# Substitutions in a minibinder against a Frankiaceae VOC domain-containing protein

Target, a VOC domain-containing protein from Frankiaceae: MLADAELIAFVPTVDLDRALNFYQGVLGLPLTEETPSAAVFQMDGTMLRVSAVREVVPQPFTTLGWRVEDIVDVVRWLTDRGARVNRYDGIDQDGLGIWTSPDGDRIVWFNDPDGHTLSVTQFSADPLAVNHVPE

Starting design, a 63-residue minibinder: NAAALAPPLYDMLFLYGYRRAERKRRRGEGGEEDEEADEFYAEMLAMMRKMMRRLREAMEREQ

The two are predicted to dock like this:
């Protein structure tokens, strides 16, 4: 039942216009509905509702994340559009801000305008392929 | 700032659990694990515990 249903994600903002400029203008998400109190973006398999609220308290974990096939292309595209990737003291990130795990998974982090942490993750080409590659 | 490190640390912990479960499925329940990868993640977890403790201490000083 729910496993086959489309997911709706909800993210609060204190400034809907600023959130629109980020989610549509920087992230390139397709806006499908806008009201005075919310903006709706339709992604493949997920609807994102960004709702205006009086106060936002960002949580100490990633609020939204995207799994991608090529994190380098995505990061370059995002930074060309004005995204600023996060860098963290004590985390070994490359020149694009990408951290790579021992298993070959790669993550980059950035913030939305309300301080929510967002991420993009590239799992190794195939988790089984990483563990099965002969040589 | 210690508070800023929480999101990447949680994401790294997720990957540890994900890859540990994947390795277990491949070798079967109770099979031998990848010792080198498990040692890396154990060291990472210990470092993250130290960082989280410092975060808690900083929050207590603010109160």
């Amino acid at each position: 039942m729910l496993a086959d249903a489309e997911l709706i994600a909800f993210v609060p903002t204190v400034d809907l216009d600023r959130a629109l400029n980020f989610y549509q203008g920087v992230l390139g998400l397709p806006l499908t509905e806008e009201t005075p109190s919310a903006a709706v973006f339709q992604m493949d398999g997920t609807m994102l509702r960004v709702s205006a609220v009086r106060e936002v308290v960002p949580q100490p974990f990633t609020t939204l994340g995207w799994r991608v096939e090529d994190i380098v292309d995505v990061v370059r595209w995002l930074t060309d559009r004005g995204a600023r990737v996060n860098r963290y003291d004590g985390i070994d990130q490359d020149g694009l801000g990408i951290w790579t795990s021992p298993d070959g998974d790669r993550i980059v982090w950035f913030n939305d305008p309300d301080g929510h942490t967002l991420s993009v993750t590239q799992f190794s080409a195939d988790p089984l392929a990483v563990n099965h590659v002969p040589e | 700032n210690a508070a800023a490190l929480a999101p990447p640390l949680y994401d790294m912990l997720f990957l540890y659990g994900y890859r540990r479960a994947e390795r277990k499925r491949r070798r079967g329940e109770g099979g031998e694990e990848d010792e080198e990868a498990d040692e890396f993640y154990a060291e990472m977890l210990a470092m993250m515990r130290k960082m989280m403790r410092r975060l808690r201490e900083a929050m207590e000083r603010e109160q």

The site combines target strands carrying Trp99, Ile107 and Trp109 with loops carrying Pro60, Tyr88, Ile91, Pro102 and Phe123. Binder helix 1 lies along this largely hydrophobic surface, with its Asp11 hydrogen bonding to target Thr62 and Trp109, and its Arg19 and Arg23 pairing with target Asp105 and Asp103. Helix 2 touches target Pro102 and Asp103.

All structures and binding outcomes here are computed predictions, not measurements. Each mutant is built on and compared with the current lead, initially the starting design.

## 1. L15M and E22G

Binder Leu15 packs against target Trp99, Asp105, Ile107 and Phe123, while binder Glu22 grazes target Leu128. The mutant is predicted to weaken binding greatly and is dropped. No reliable pose emerges. Flexible methionine may fill the hydrophobic site less well, or glycine may loosen the helix; the effects cannot be separated.

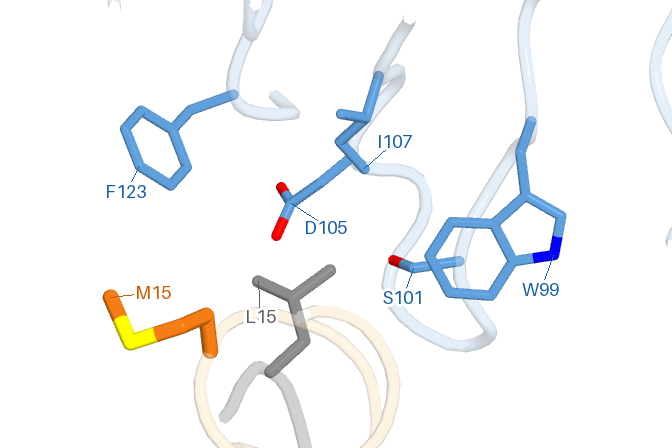
L15M near target Trp99, Ile107 and Phe123, with the old side chain gray, the new one orange and target residues blue. Here and below, any dashes link polar atoms that lie close in one sampled model; the text follows the consensus of the predictions, so the two can differ.

## 2. P7E

Binder Pro7 rests on target Pro60, Phe61 and Thr117. Its replacement is expected to reduce affinity and is not kept. The placement of the binder becomes uncertain, plausibly because a charged side chain suits this mostly nonpolar patch poorly.

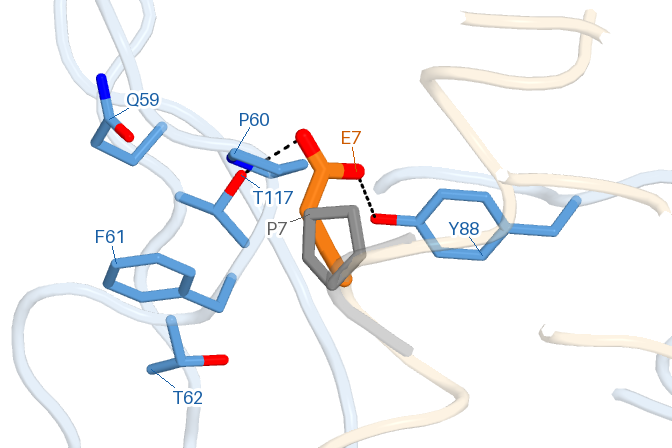
P7E beside target Pro60, Phe61 and Thr117.

## 3. L15W and R19K

Binder Leu15 occupies the hydrophobic site by target Ile107, and binder Arg19 touches target Asp103 and forms a salt bridge with Asp105. This mutant is far inferior by the score and is discarded. It has no dependable pose. Tryptophan may be too bulky, and lysine keeps the charge but lacks arginine's flat array of hydrogen-bond donors. Either could be responsible.

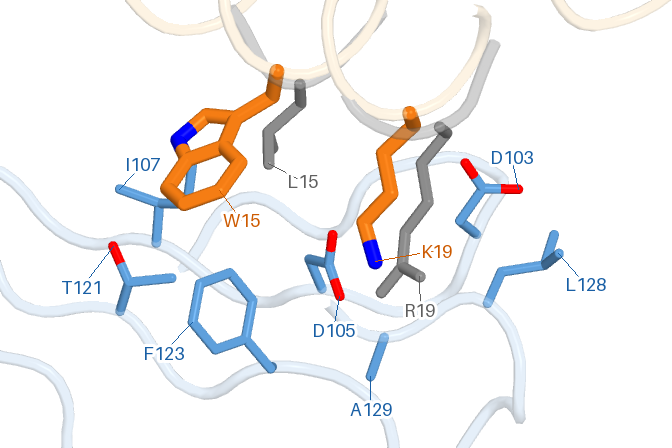
L15W and R19K near target Asp103, Asp105, Ile107 and Phe123.

## 4. P8N

Binder Pro8 nestles against target Tyr88, Ile91 and Trp109. Asparagine here is predicted to weaken binding sharply, so proline stays. The complex cannot be modelled with confidence. A polar amide is probably a poor substitute for a rigid, nonpolar ring among these hydrophobic side chains.

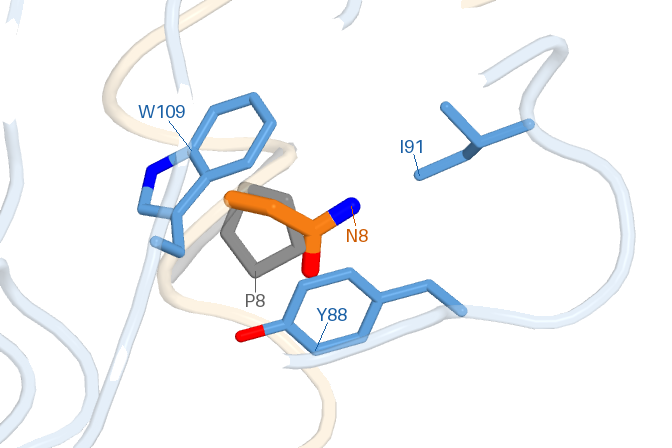
P8N beside target Tyr88, Ile91 and Trp109.

## 5. R26E

Binder Arg26 contacts target Leu128 and His132, hydrogen bonding to the latter. Reversing its charge leaves predicted affinity about the same, and the current lead stands. Glu26 only brushes target Leu128, while binder Arg23 now leans on that residue. The His132 interaction appears dispensable.

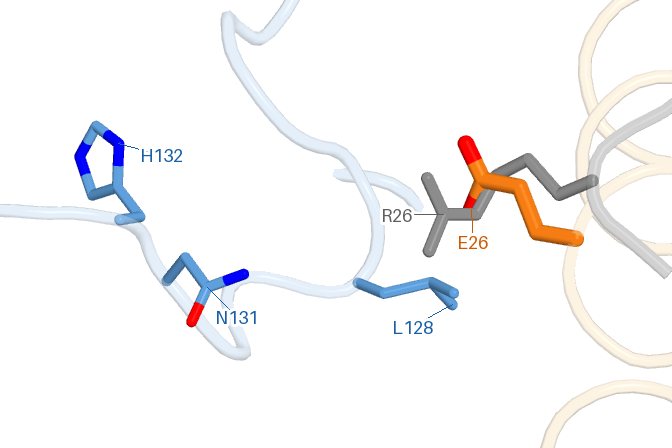
R26E near target Leu128, Asn131 and His132.

## 6. M51I

Binder Met51, in helix 2, has no persistent contact with the target. The mutant is comparable by the score and is not adopted. Ile51 also stays out of contact, which probably explains the indifference. Binder Arg26 loses its hold on target His132, again without evident cost.

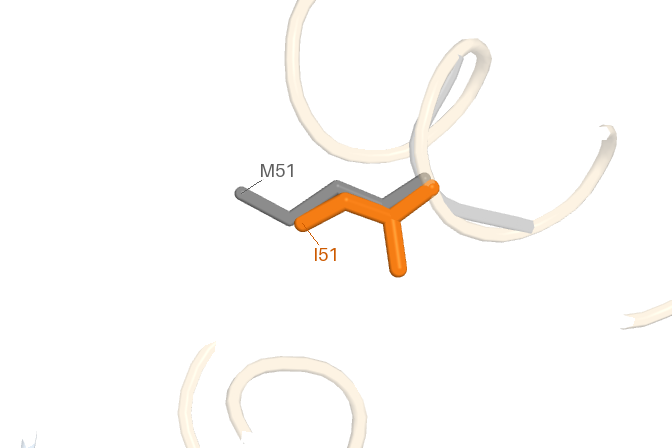
M51I, with the old binder overlaid on the new pose and no target residue near enough to draw.

## 7. A6L and F40N

Binder Ala6 touches target Pro60, and binder Phe40 lies against target Pro102. Together the substitutions are expected to enhance affinity, and the mutant becomes the current lead.

Leu6 keeps the Pro60 contact, while Asn40 contacts both Pro102 and Asp103 of the target and hydrogen bonds to Asp103. The pose shifts: binder Phe14 reaches target Phe123, binder Glu43 meets target Pro102, and binder Arg19 hydrogen bonds to the backbone of target Ser124. Binder Arg26 releases target His132. An amide plausibly suits the acidic loop, and leucine offers more nonpolar surface, but neither substitution can be credited alone.

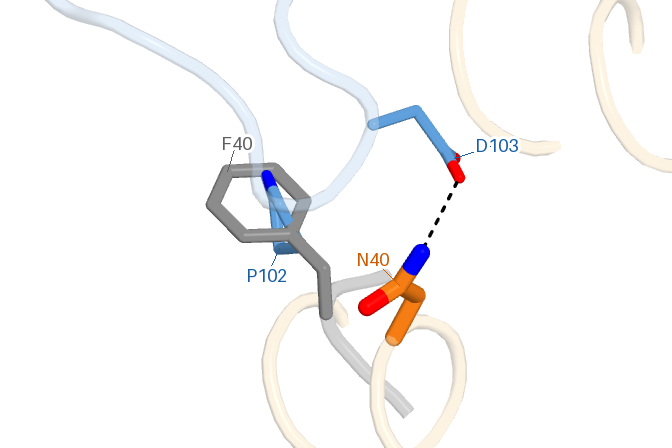
F40N beside target Pro102 and Asp103, with the old binder overlaid on the new pose.

## 8. P7K

Binder Pro7 sits on target Pro60, Phe61 and Thr117. With lysine there, the mutant is far inferior by the score and is set aside. No trustworthy pose is found. Since glutamate also fares poorly, the patch probably favors proline's compact ring over a long side chain of either charge.

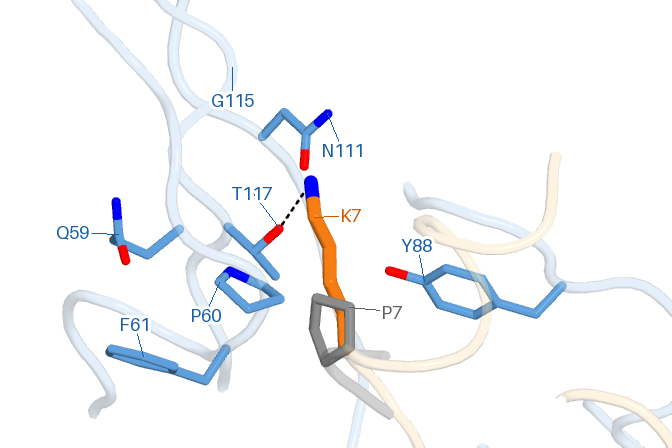
P7K near target Pro60, Phe61 and Thr117.

## 9. D34S

Binder Asp34 lies in the loop between the helices and makes no lasting target contact. The substitution is predicted to strengthen binding and is carried forward. Ser34 makes only glancing contact with target Leu128, too little to explain the gain. Removing a negative charge may help against an acidic target, or the loop may settle more easily.

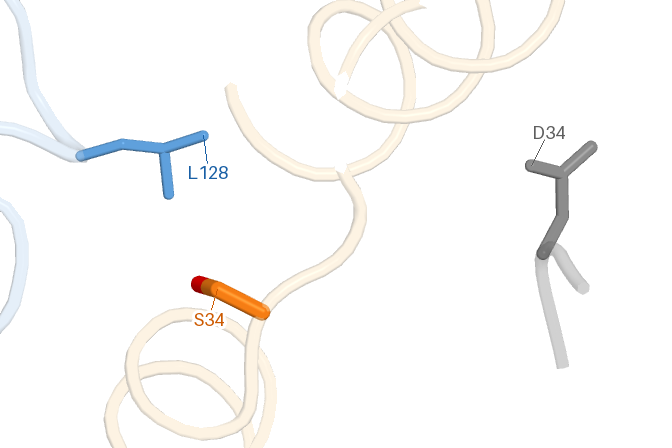
D34S near target Leu128, with the old binder overlaid on the new pose.

## 10. L6R and R19Q

Binder Leu6 covers target Pro60. Binder Arg19 now touches target Asp103 and Pro127, pairs with Asp105 and hydrogen bonds to the Ser124 backbone. A large reduction in affinity is expected for this mutant, and it is rejected. Its docking is unresolved. Glutamine cannot form the salt bridge, and arginine puts a charge on a nonpolar contact, so both may contribute.

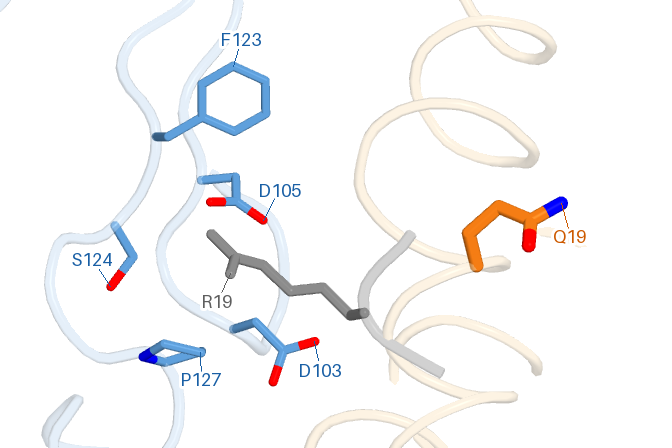
R19Q near target Asp103, Asp105 and Ser124, with the mutant overlaid on the earlier pose.

## 11. E43S and M47F

Binder Glu43 contacts target Pro102, and binder Met47 lies against target Trp99 and Pro102. The pair is predicted to weaken binding and is not retained.

Ser43 falls out of contact, and Phe47 rests on target Gly90 and Ile91 instead. The hydrogen bond from binder Asn40 to target Asp103 disappears, as do contacts that binder Met51 and Arg54 have by now made with target Ile91 and Asp89, respectively. Helix 2 seems less well seated, though either substitution could be the cause.

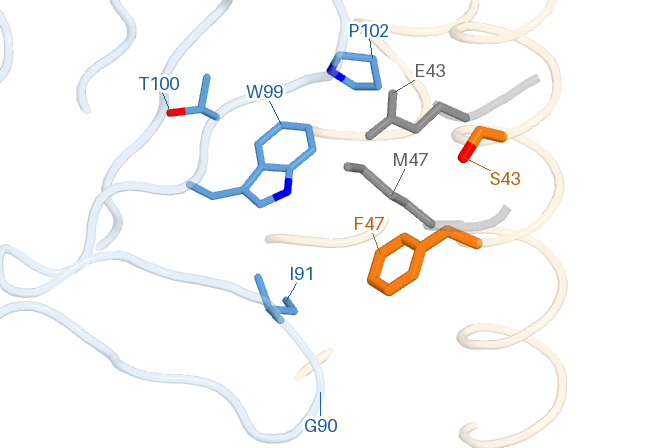
E43S and M47F near target Gly90, Ile91, Trp99 and Pro102.

## 12. M51Y

In the current lead, binder Met51 touches target Ile91. The tyrosine mutant is superior by the score and takes over as the current lead. Tyr51 spreads across target Tyr88, Asp89, Gly90 and Ile91, although binder Asn40 loses a hydrogen bond to the target Pro102 backbone. The broad ring likely covers loop surface that methionine cannot. The shorter isoleucine, tried before the pose shifted, does not reach the target.

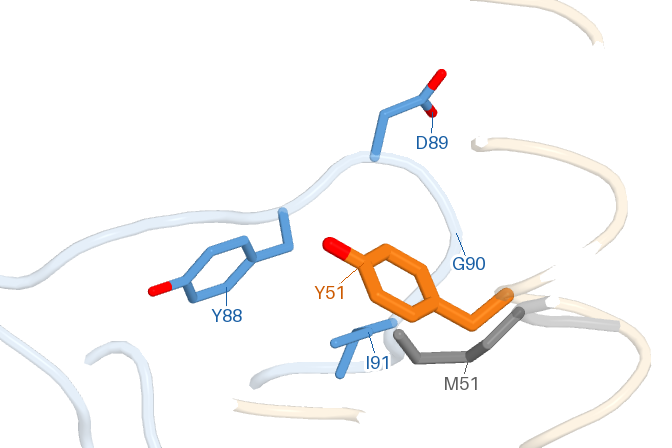
M51Y beside target Tyr88, Asp89, Gly90 and Ile91.

## 13. K50R

Binder Lys50 lies against target Gly90 and forms a salt bridge with Asp92. Predicted binding is essentially unchanged by arginine, and lysine is kept. Arg50 only skims both residues, suggesting that close contact here adds little.

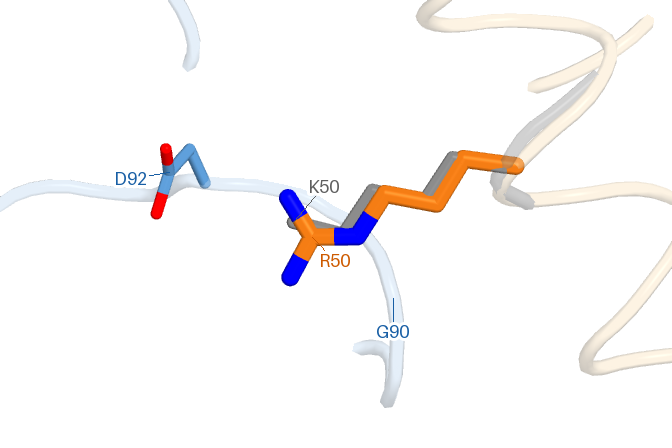
K50R near target Gly90 and Asp92.

## 14. L6M

Binder Leu6 packs against target Pro60. Methionine is expected to reduce affinity markedly, so leucine remains. Met6 still touches Pro60, but binder Arg23, Lys50 and Tyr51 lose contact with target Leu128, Gly90 and Tyr88, respectively. The more flexible side chain may position the binder less precisely, though the local contacts do not account for so large an effect.

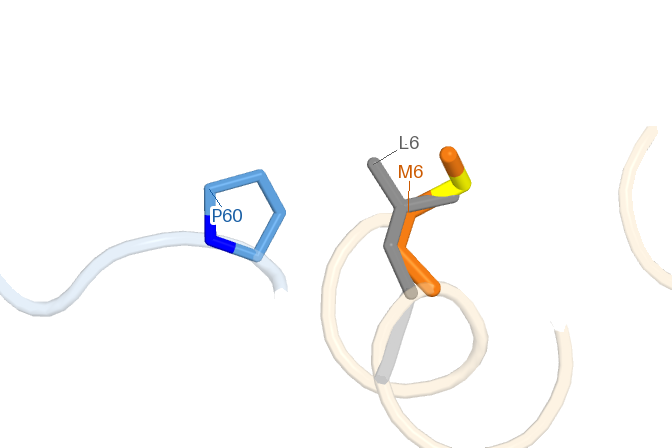
L6M beside target Pro60.

## 15. E22Q and E33V

Binder Glu22 lightly touches target Pro127, and binder Glu33, in the loop, has no stable target contact. The mutant is inferior by the score and is not pursued.

Neither new residue engages the target. Binder Asn40 regains its hydrogen bond to the target Pro102 backbone but stops packing against Asp103. Binder Arg19 loses its bond to target Ser124, and binder Lys50 leaves target Gly90. The effect seems indirect, and it shows that removing negative charge does not always help.

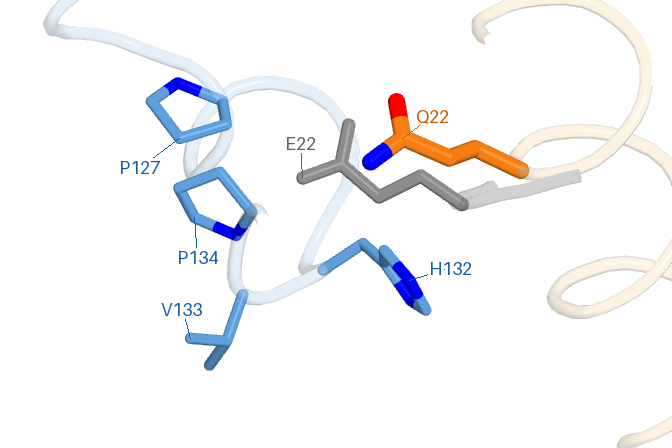
E22Q near target Pro127 and His132.

## 16. P8L and Y10N

Binder Pro8 fits against target Tyr88, Ile91 and Trp109, while binder Tyr10 covers target Pro60 and Phe61. These substitutions are predicted to weaken binding substantially and are left out.

Leu8 keeps proline's partners, and Asn10 touches target Phe61 and hydrogen bonds to the Pro60 backbone. However, binder Met12 leaves target Ile91, binder Lys50 leaves target Gly90, and the salt bridge from binder Arg23 to target Asp103 breaks. Loss of proline's rigidity would fit the P8N result too, but loss of the tyrosine ring may matter as much.

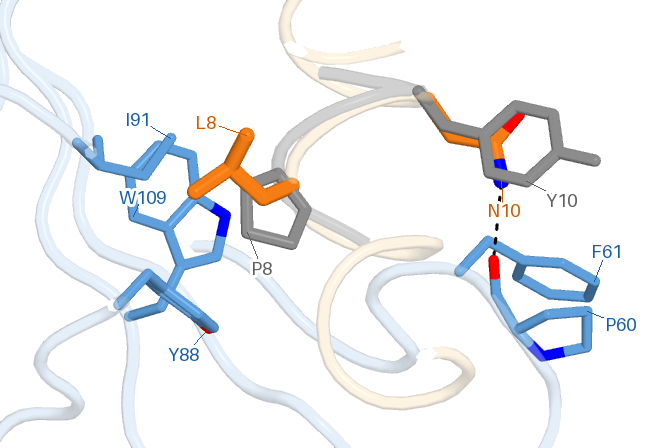
P8L and Y10N near target Pro60, Phe61, Tyr88, Ile91 and Trp109.

## Final design and interface preferences

The best design is mutant 12, carrying A6L, D34S, F40N and M51Y. It is far superior to the starting design by the score, and its interface is confidently predicted.

Final sequence: NAAALLPPLYDMLFLYGYRRAERKRRRGEGGEESEEADENYAEMLAMMRKYMRRLREAMEREQ

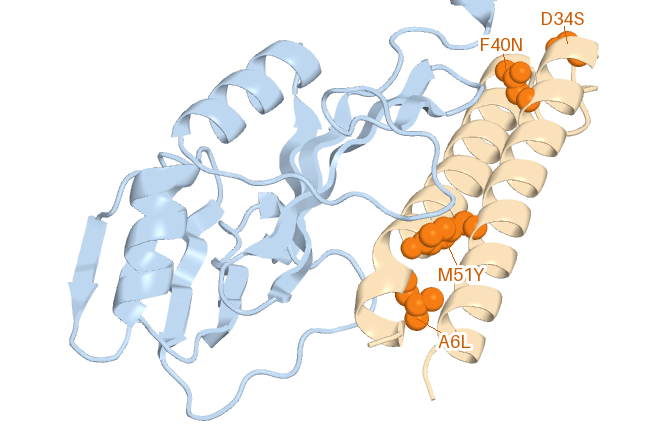
The final complex, with the target pale blue, the binder pale orange and substituted side chains as orange spheres.

The predictions favor compact, nonpolar side chains at the start of binder helix 1: leucine over methionine at position 6 against target Pro60, Pro7 against target Phe61, and Pro8 against target Tyr88, Ile91 and Trp109. They also support keeping binder Leu15 in the hydrophobic site and Arg19 opposite target Asp105, although these are only changed alongside other residues. Binder Asp11 and Met12 contact target Trp109 and Trp99, respectively, but are untested.

On helix 2, the predictions favor tyrosine at position 51 over the target's Tyr88 to Ile91 loop. Binder Asn40, Glu43 and Met47 around target Pro102 appear to suit that surface, again on evidence from paired substitutions. Serine is preferred to aspartate at binder position 34, while positions 26 and 50 tolerate the changes tried.

The clearest things to avoid are charged or polar replacements for the two binder prolines. Seemingly mild substitutions also call for caution, since keeping a residue's contacts does not ensure that predicted affinity is kept.